Biochemist: The binder covers a face of acyl carrier protein from Shimia thalassica where helices meet loops, mixing nonpolar, polar and charged side chains. Acyl carrier proteins shuttle growing fatty-acid chains between enzymes. Here are the target and the starting 79-residue minibinder.
Target: MIDQDVFLKMVEKHSRAEKVSLDDVLFGEGLDIGSMRFTEMIMDIEEEYDLDIDVSTLNASIKTVGQLLSHLKTIGL
Starting binder: SNHEFYYKVAFAAVVFRDALRETGSEEKALRAMADALIELFGLKGATDSKKDELVELLRENRGSESFDEALREFIREVQ

Computed backbone of the complex, before any changes:
């Protein structure tokens, strides 16, 4: 099971923000994470937790850091 | 939507990783990624020449901070 603090630090690693909260929007006006940095973050999570994240399940309803965490938990993280 | 861009690129990047693992060839992996992007963004106007251009865009920009802008510009040109 992923620790929330560990997950938040992984998001911080791939963003310009020094501090990330669950309410932050991932892209654009929020944290402004680029597509390749987002992809790197997903792959880092896969390696850290030995998971196979099915990226095809990611969809437009996932907008915030907290929504992403909730989604990852439903697929085994 | 605006968020769809990021998830489509993430999917295409996984296609790249899987193709690279399967073939051991960066060239084949880049072409697989380009093909995935063309399908995901509905770029029915992409000629073989435009596909080659996309492969080169990926080779040059995949690891840079300017990638999103470069890809969005390519999509706009083809649409």
């Amino acid at each position: 099971m992923i620790d929330q603090d560990v997950f938040l630090k992984m998001v911080e690693k791939h963003s310009r923000a020094e501090k990330v909260s669950l309410d932050d929007v991932l892209f654009g006006e929020g944290l402004d994470i680029g597509s390749m940095r987002f992809t790197e973050m997903i792959m880092d999570i896969e390696e850290e937790y030995d998971l196979d994240i099915d990226v095809s399940t990611l969809n437009a309803s996932i907008k915030t850091v907290g929504q992403l965490l909730s989604h990852l938990k439903t697929i085994g993280l | 939507s605006n968020h769809e861009f990021y998830y489509k690129v993430a999917f295409a990047a996984v296609v790249f990783r899987d193709a690279l693992r399967e073939t051991g060839s960066e060239e084949k992996a880049l072409r697989a990624m380009a093909d995935a992007l063309i399908e995901l963004f509905g770029l029915k106007g992409a000629t073989d020449s435009k596909k080659d251009e996309l492969v080169e865009l990926l080779r040059e920009n995949r690891g840079s901070e300017s990638f999103d802008e470069a890809l969005r510009e390519f999509i706009r040109e083809v649409q």
What does that face look like up close?

Structural biologist: The target offers a nonpolar stretch with Phe27, Phe38, Val55, Leu58 and Ile62, flanked by Ser35, Met36 and two charged residues, Arg37 and Glu46. The binder's helix 1 lies along most of it, while a loop and helix 4 reach Ser35, Met36 and Arg37. Every structure and binding change we discuss is a computer prediction, not a measurement.

Biochemist: Binder Tyr7 packs against target Phe27, Phe38, Leu58, Asn59 and Ile62, and hydrogen-bonds to the backbone of Ile62. Binder Glu65 forms a salt bridge with target Arg37. I'm worried Tyr7→Phe with Glu65→Asp might wreck binding. Should I be?

Structural biologist: Yes, binding is predicted to worsen. Phe7 keeps Phe38, Leu58 and Asn59 but loses Phe27, Ile62 and the hydrogen bond. Asp65 still pairs with Arg37 and also reaches target Arg16. The missing hydroxyl on Phe7 is a likely factor, though the pair was tested together. The starting design stays the current lead.

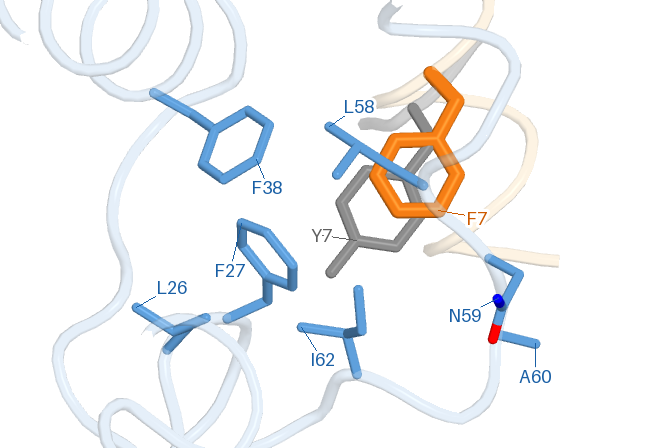
Close-up of Tyr7→Phe, with the old side chain gray, the new one orange and target residues including Phe27, Phe38, Leu58 and Ile62 blue. Here and below, any dashes link polar atoms that lie close in one sampled model; a bond that most other predictions lack is treated as absent in the text.

Biochemist: Next, Val9→Ile and Glu65→Trp. Val9 sits on target Ser35, and Glu65 holds that salt bridge to Arg37. Does the pair weaken binding?

Structural biologist: Yes, the model predicts weaker binding. Ile9 stays on Ser35, and Trp65 lies against target Arg16 and Arg37. Uncharged Trp cannot replace the salt bridge, which may be part of the cost. The lead is unchanged.

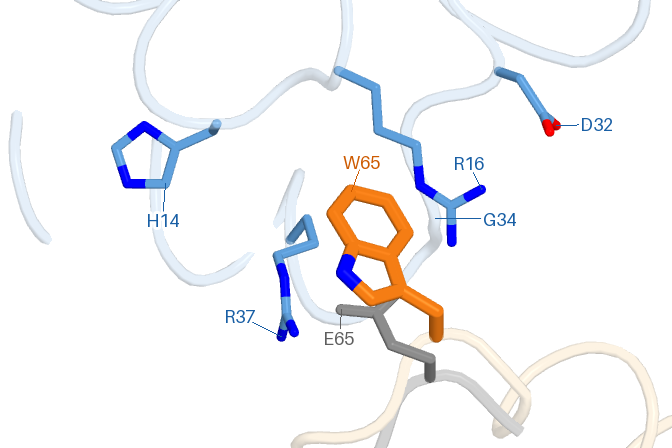
Close-up of Glu65→Trp, with target Arg16, Gly34 and Arg37 among the residues drawn.

Biochemist: Now a triple: Ala10→Ser, Ala13→Gly and Arg17→Gln. Ala10 touches target Phe38, Ala13 touches Thr39, and Arg17 packs on Met43 while pairing with Glu46. Does this variant retain, exceed or fall short of the lead's binding?

Structural biologist: It's predicted to fall short. Ser10 keeps Phe38 and gains a hydrogen bond to Thr39, but Gly13 makes only slight contact with Met36 and Thr39. Gln17 keeps Met43 without the salt bridge; losing that charge pair probably hurts, though the three substitutions can't be separated. The lead stands.

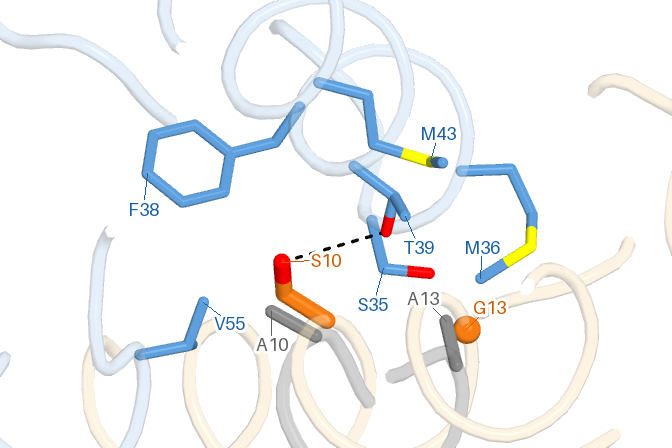
Close-up of Ala10→Ser and Ala13→Gly, with target Met36, Phe38 and Thr39 among the residues drawn.

Biochemist: I'm planning to introduce Tyr6→Met and Phe67→Ile. Tyr6 packs on target Phe27, Gly34 and Ser35, and Phe67 on Met36. What happens to binding?

Structural biologist: Predicted binding stays about where it was. Met6 keeps Phe27 and Ser35 but not Gly34, and Ile67 keeps Met36. Both newcomers are nonpolar, which may be why the pair is tolerated. Neither is carried forward.

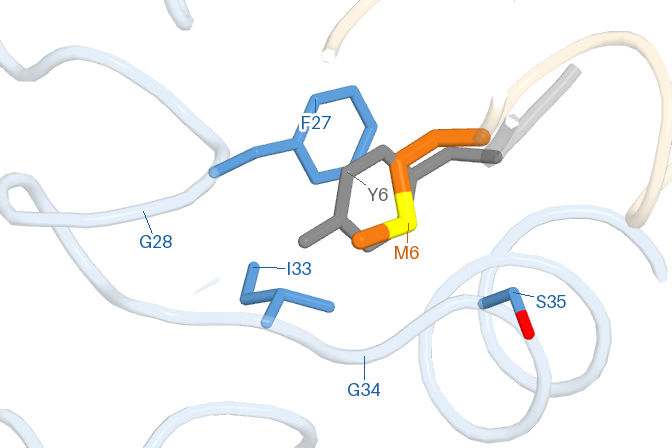
Close-up of Tyr6→Met beside target Phe27, Gly34 and Ser35.

Biochemist: Tell me if Ala13→Gly, Arg17→Ser and Glu65→Leu together compromise binding. The old residues touch Thr39, Met43 with Glu46, and Arg37, respectively.

Structural biologist: Yes, the prediction is a large loss. The modelled complex is too uncertain to read new contacts from. Two charged side chains that formed salt bridges are gone, a plausible contributor, but the shares can't be assigned. The lead remains the starting design.

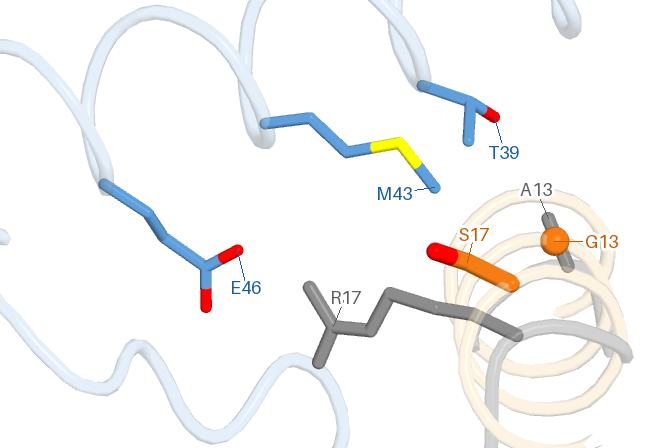
Close-up of Ala13→Gly and Arg17→Ser, with target Thr39, Met43 and Glu46.

Biochemist: Glu4 packs on target Ala60, while Ala70, on helix 4, has no steady target contact. Can I order Glu4→Ala with Ala70→Lys without worrying about losing binding?

Structural biologist: Yes, binding is predicted to improve. Ala4 only grazes Ala60, and Lys70 still touches nothing steadily, so contacts don't explain the gain. The target is rich in acidic residues, so a binder with one acid fewer and one base more may be repelled less. Both substitutions enter the current lead.

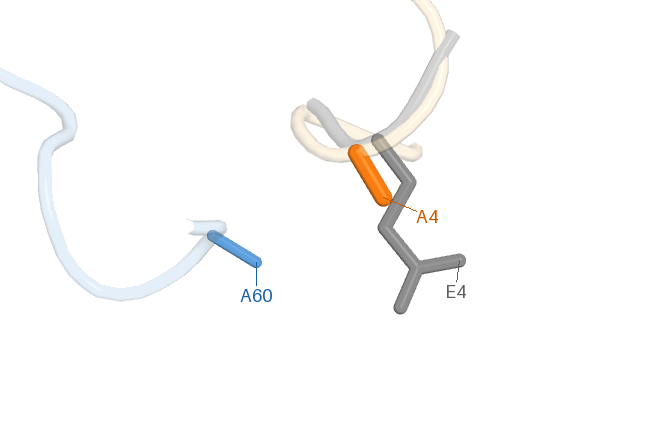
Close-up of Glu4→Ala near target Ala60.

Biochemist: From that lead, take Ala10→Pro, Phe11→Glu and Val14→Tyr. Ala10 touches Phe38, Phe11 touches Val55 and Ser56, and Val14 touches Val55. I'm worried this might wreck binding. Should I be?

Structural biologist: No, the prediction leaves binding about the same. Pro10 shifts to Val55, and Glu11 hardly meets Val55. Tyr14 spreads over Thr39, Met43, Glu46 and Val55, with a hydrogen bond to Glu46. Those added contacts may offset what Phe11 gave up. The lead doesn't change.

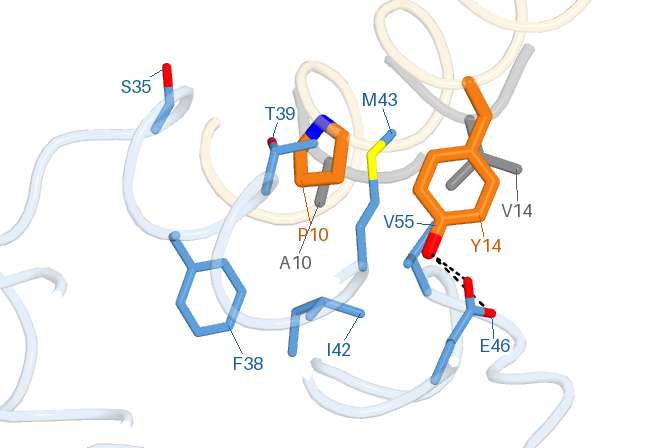
Close-up of Val14→Tyr and Ala10→Pro, with target Phe38, Met43, Glu46 and Val55 among the residues drawn.

Biochemist: His3, at the start of helix 1, rests on target Phe27 and Lys63. Does His3→Pro, by itself, weaken binding?

Structural biologist: No, it's predicted to strengthen it by a large margin. Pro3 keeps Phe27 and Lys63 and adds Ala60. Proline is rigid and nonpolar, so it may give up less freedom on settling there. As a lone substitution, it owns the result, and it joins Ala4 and Lys70 in the lead.

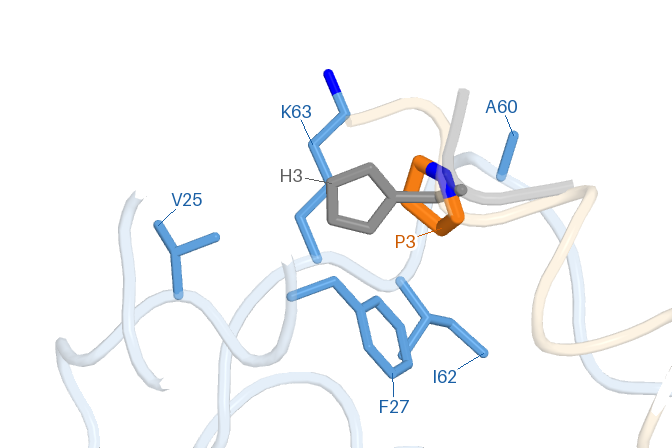
Close-up of His3→Pro, with target Phe27, Ala60 and Lys63 among the residues drawn.

Biochemist: Would Ser1→Asn with Ala13→Ile retain, exceed or fall short of the lead's binding? Ser1 just brushes target Gly28 and Glu29, and Ala13 packs on Thr39.

Structural biologist: It falls short, by prediction. Asn1 now packs on Gly28, and Ile13 covers both Met36 and Thr39, so contact is gained, not lost. Ile13 may simply be too bulky there, but the contacts don't settle it. The lead is kept.

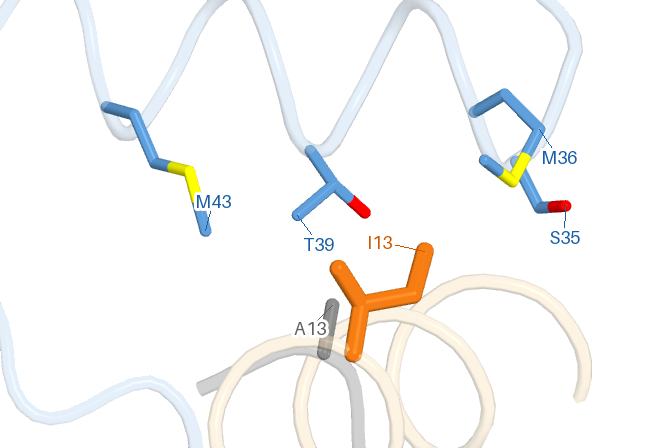
Close-up of Ala13→Ile, with target Met36, Thr39 and Met43 among the residues drawn.

Biochemist: I'm planning to introduce Ser1→Thr and Phe11→Leu. Ser1 brushes Gly28 and Glu29; Phe11 packs on Val55 and Ser56. What happens to binding?

Structural biologist: Binding is expected to stay put. Thr1 reaches Phe27 and Gly28, and Leu11 holds both of Phe11's partners. Leu is also nonpolar, which probably suits Val55 well enough. The lead keeps Ser1 and Phe11.

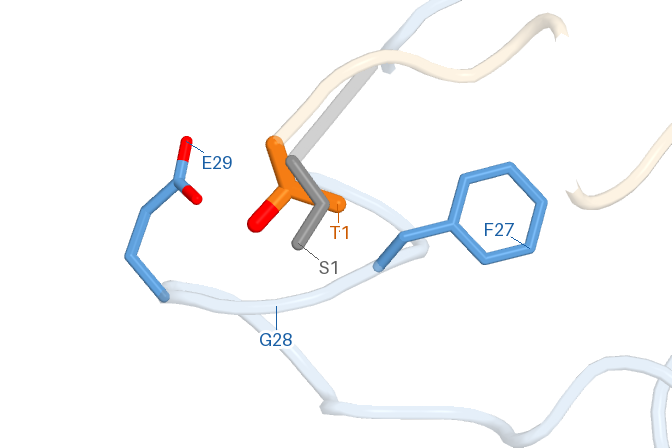
Close-up of Ser1→Thr near target Phe27, Gly28 and Glu29.

Biochemist: Tell me if Ser1→Ala, Ala4→Gln and Glu65→Tyr compromise binding. Ser1 and Ala4 make only light contact, with Gly28 and Glu29 and with Ala60; Glu65 pairs with Arg37.

Structural biologist: Yes, binding is predicted to be compromised. Ala1 packs on Phe27 and Gln4 on Ala60, but Tyr65 has no steady target contact. The lost salt bridge is a reasonable suspect among three changes. The lead holds.

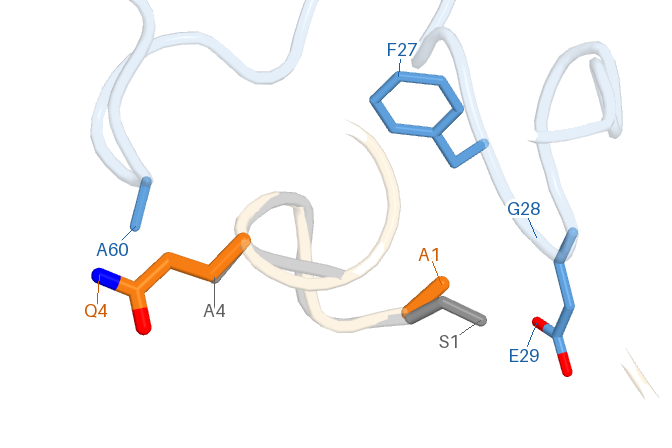
Close-up of Ser1→Ala and Ala4→Gln, with target Phe27, Gly28, Glu29 and Ala60.

Biochemist: Can I order Pro3→His with Val14→Thr without worrying about losing binding? Pro3 touches Phe27, Ala60 and Lys63, and Val14 touches Val55.

Structural biologist: No, a large drop is predicted. His3 touches the same three residues and Thr14 still meets Val55, while Glu65 gains a salt bridge with target Arg16. The contact list therefore doesn't explain the loss. Giving up proline's rigidity may matter, but Thr14 could contribute. Pro3 and Val14 stay.

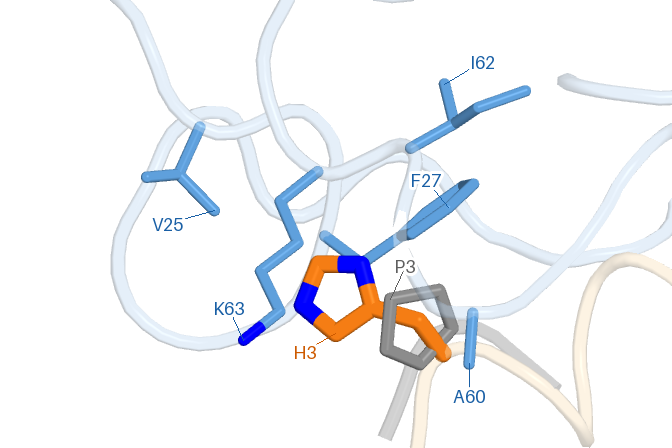
Close-up of Pro3→His, with target Phe27, Ala60 and Lys63 among the residues drawn.

Biochemist: I'm worried Tyr6→Arg, Val9→Ile and Arg62→Tyr might wreck binding. Tyr6 covers Phe27, Gly34 and Ser35, Val9 sits on Ser35, and Arg62 grazes Met36. Should I be?

Structural biologist: Yes, binding is predicted to worsen greatly. Arg6 keeps Phe27 and Ser35, loses Gly34 and hydrogen-bonds to the backbone of Ile33. Ile9 stays on Ser35, and Tyr62 packs on Met36. A charged group replacing an aromatic ring beside Phe27 may be costly, but this variant can't isolate it. The lead is unchanged.

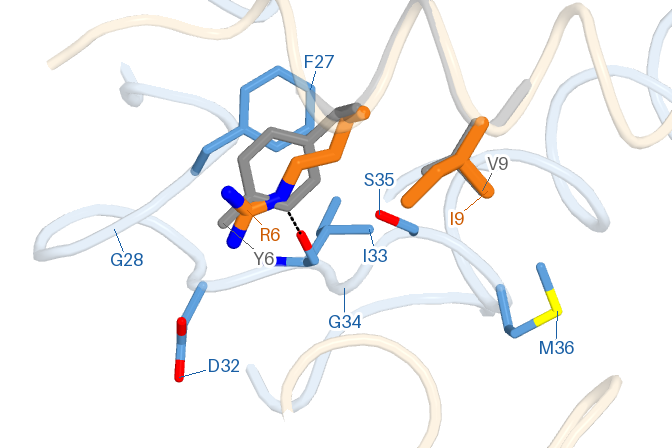
Close-up of Tyr6→Arg and Val9→Ile, with target Phe27, Ile33, Gly34 and Ser35 among the residues drawn.

Biochemist: Does Pro3→Gly plus Ala10→Gln weaken binding? Pro3 contacts Phe27, Ala60 and Lys63; Ala10 contacts Phe38.

Structural biologist: Yes, by a large margin in the prediction. The modelled interface isn't reliable enough to list new contacts. Gly is far more flexible than Pro, a possible cause, while Gln10 puts a larger polar group near Phe38. The two effects remain tangled, and the lead stays.

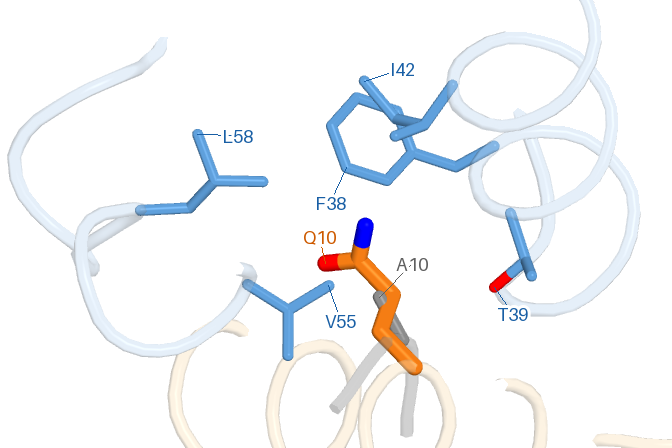
Close-up of Ala10→Gln, with target Phe38, Thr39 and Val55 among the residues drawn.

Biochemist: How about Tyr7→Trp, Val9→Asn and Ala13→Ser: does it retain, exceed or fall short of the lead's binding? Tyr7 has its five packing partners and the hydrogen bond to Ile62's backbone; Val9 touches Ser35 and Ala13 touches Thr39.

Structural biologist: It is predicted to fall far short. Trp7 keeps Phe38, Leu58 and Ile62 and reaches Ile42 and Leu68, but loses Phe27, Asn59 and the hydrogen bond. Asn9 and Ser13 keep their old partners. Trp's greater size may disturb the fit, though three changes share the loss. Tyr7, Val9 and Ala13 remain.

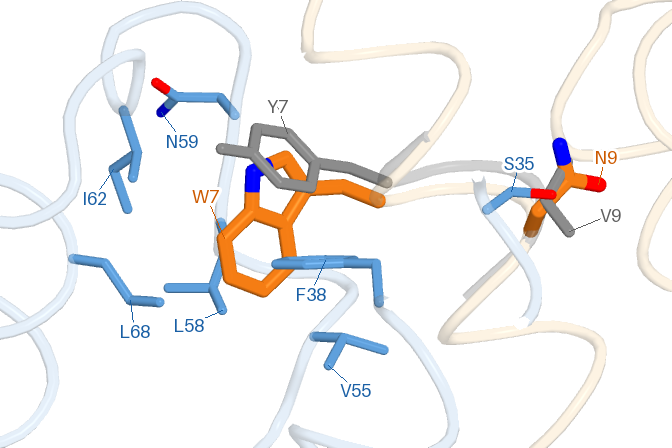
Close-up of Tyr7→Trp and Val9→Asn, with target Ser35, Phe38, Leu58 and Ile62 among the residues drawn.

Biochemist: I'm planning to introduce Tyr7→Phe again, now with Glu65→Thr. That puts Tyr7's hydrogen bond to Ile62 and Glu65's salt bridge to Arg37 at stake. What happens to binding?

Structural biologist: Binding is predicted to decrease. Phe7 retains all five packing partners but not the hydrogen bond, and Thr65 has no steady target contact. The loss fits two missing polar interactions, without telling us which counts more. The lead carries on as before.

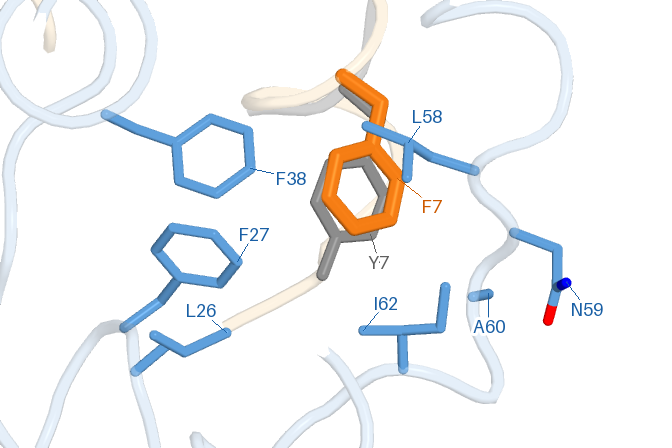
Close-up of Tyr7→Phe, with target Phe27, Phe38, Asn59 and Ile62 among the residues drawn.

Biochemist: Tell me if Tyr6→Arg alone compromises binding. Tyr6 still packs on Phe27, Gly34 and Ser35.

Structural biologist: Yes, a large loss is predicted. Arg6 holds Phe27 and Ser35 and hydrogen-bonds to Ile33's backbone, but Gly34 is lost. The new hydrogen bond evidently doesn't compensate in the model, perhaps because a charge sits poorly beside Phe27. Here the substitution stands alone, so the loss is its own. Tyr6 stays.

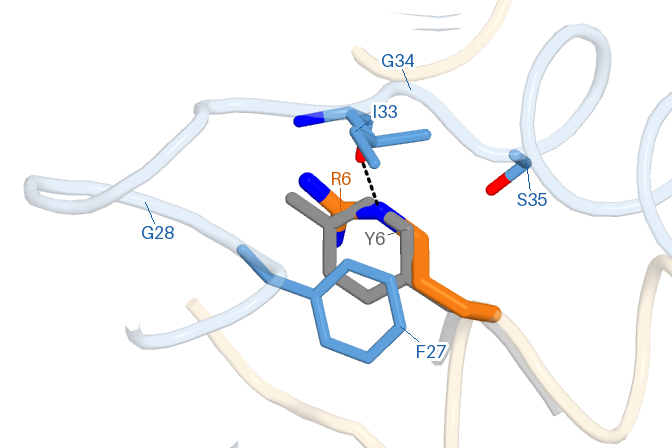
Close-up of Tyr6→Arg, with target Phe27, Ile33, Gly34 and Ser35 among the residues drawn.

Biochemist: Can I order Pro3→Val, Glu65→Asp and Asp68→Ser without worrying about losing binding? Pro3 touches Phe27, Ala60 and Lys63, Glu65 pairs with Arg37, and Asp68 packs on Ser35 and hydrogen-bonds to it, including its backbone.

Structural biologist: No, binding is predicted to drop sharply. The new contacts can't be read with confidence. Ser68 is smaller and uncharged, so it may not replace Asp68, but all three positions changed at once. The lead is kept.

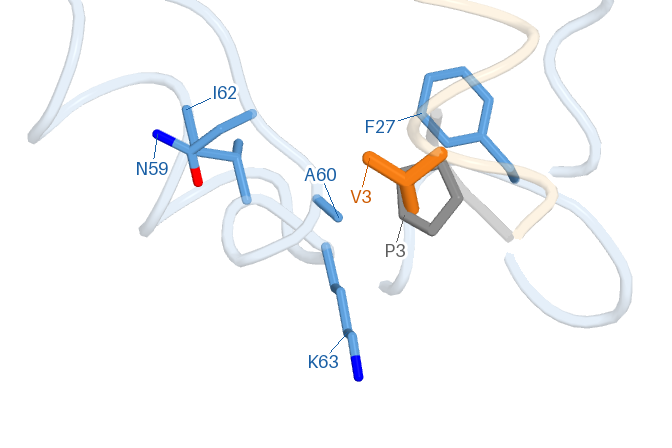
Close-up of Pro3→Val, with target Phe27, Ala60 and Lys63 among the residues drawn.

Biochemist: Ala19, Asp48 and Gly63 have no steady target contact. I'm worried Ala19→Val, Asp48→Pro and Gly63→His might wreck binding. Should I be?

Structural biologist: No, together they are predicted to enhance it. None of the new residues touches the target steadily; the one gain is Ala13 reaching Met36 as well as Thr39. That hardly explains the result, and no single substitution can take the credit. All three enter the lead.

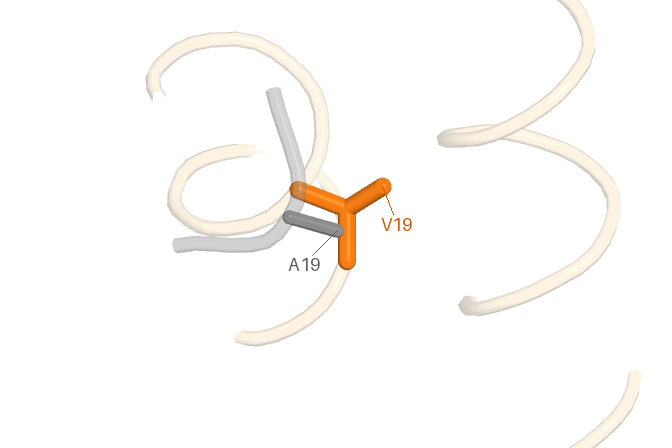
Close-up of Ala19→Val, with no target residue near enough to be drawn.

Biochemist: Which design ends up best, then?

Structural biologist: This latest lead, with His3→Pro, Glu4→Ala, Ala19→Val, Asp48→Pro, Gly63→His and Ala70→Lys. Its binding is predicted to be far better than the starting design's.
Final binder: SNPAFYYKVAFAAVVFRDVLRETGSEEKALRAMADALIELFGLKGATPSKKDELVELLRENRHSESFDEKLREFIREVQ

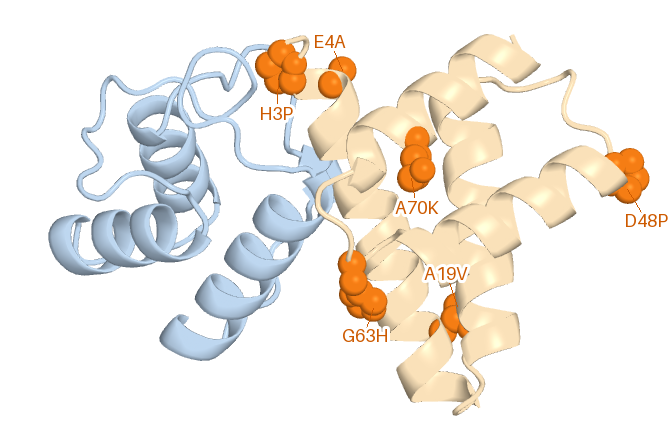
The whole final complex, with the target pale blue, the binder pale orange and the side chains that differ from the start shown as orange spheres.

Biochemist: So what does this target want from a binder?

Structural biologist: The predictions favor a helix with a mostly nonpolar face. At position 3, they favor Pro beside target Phe27 and Ala60; His→Pro alone brings a large gain, and variants replacing Pro with His, Gly or Val all lose, though always with other changes. Position 6 wants an uncharged side chain against Phe27: Arg alone is costly, while Met is tolerated alongside Ile67. Tyr7 is the best choice seen, combining an aromatic ring with a hydrogen bond to Ile62's backbone; Phe and Trp appear only in losing combinations.

Small Ala13 looks sensible near Thr39, since Gly, Ser and Ile all occur in losing variants. Position 11 is more forgiving, with Leu and even Glu tolerated in company. At the charged edges, keep Arg17 for Glu46, Glu65 for Arg37 and Asp68 for Ser35. Their replacements appear only in weaker variants, but never alone, so that advice is provisional.

Avoid placing a positive charge at position 6 or trading away Pro3. And don't ignore residues away from the interface: two groups of changes with little or no direct contact are predicted to help, for reasons the contacts don't reveal.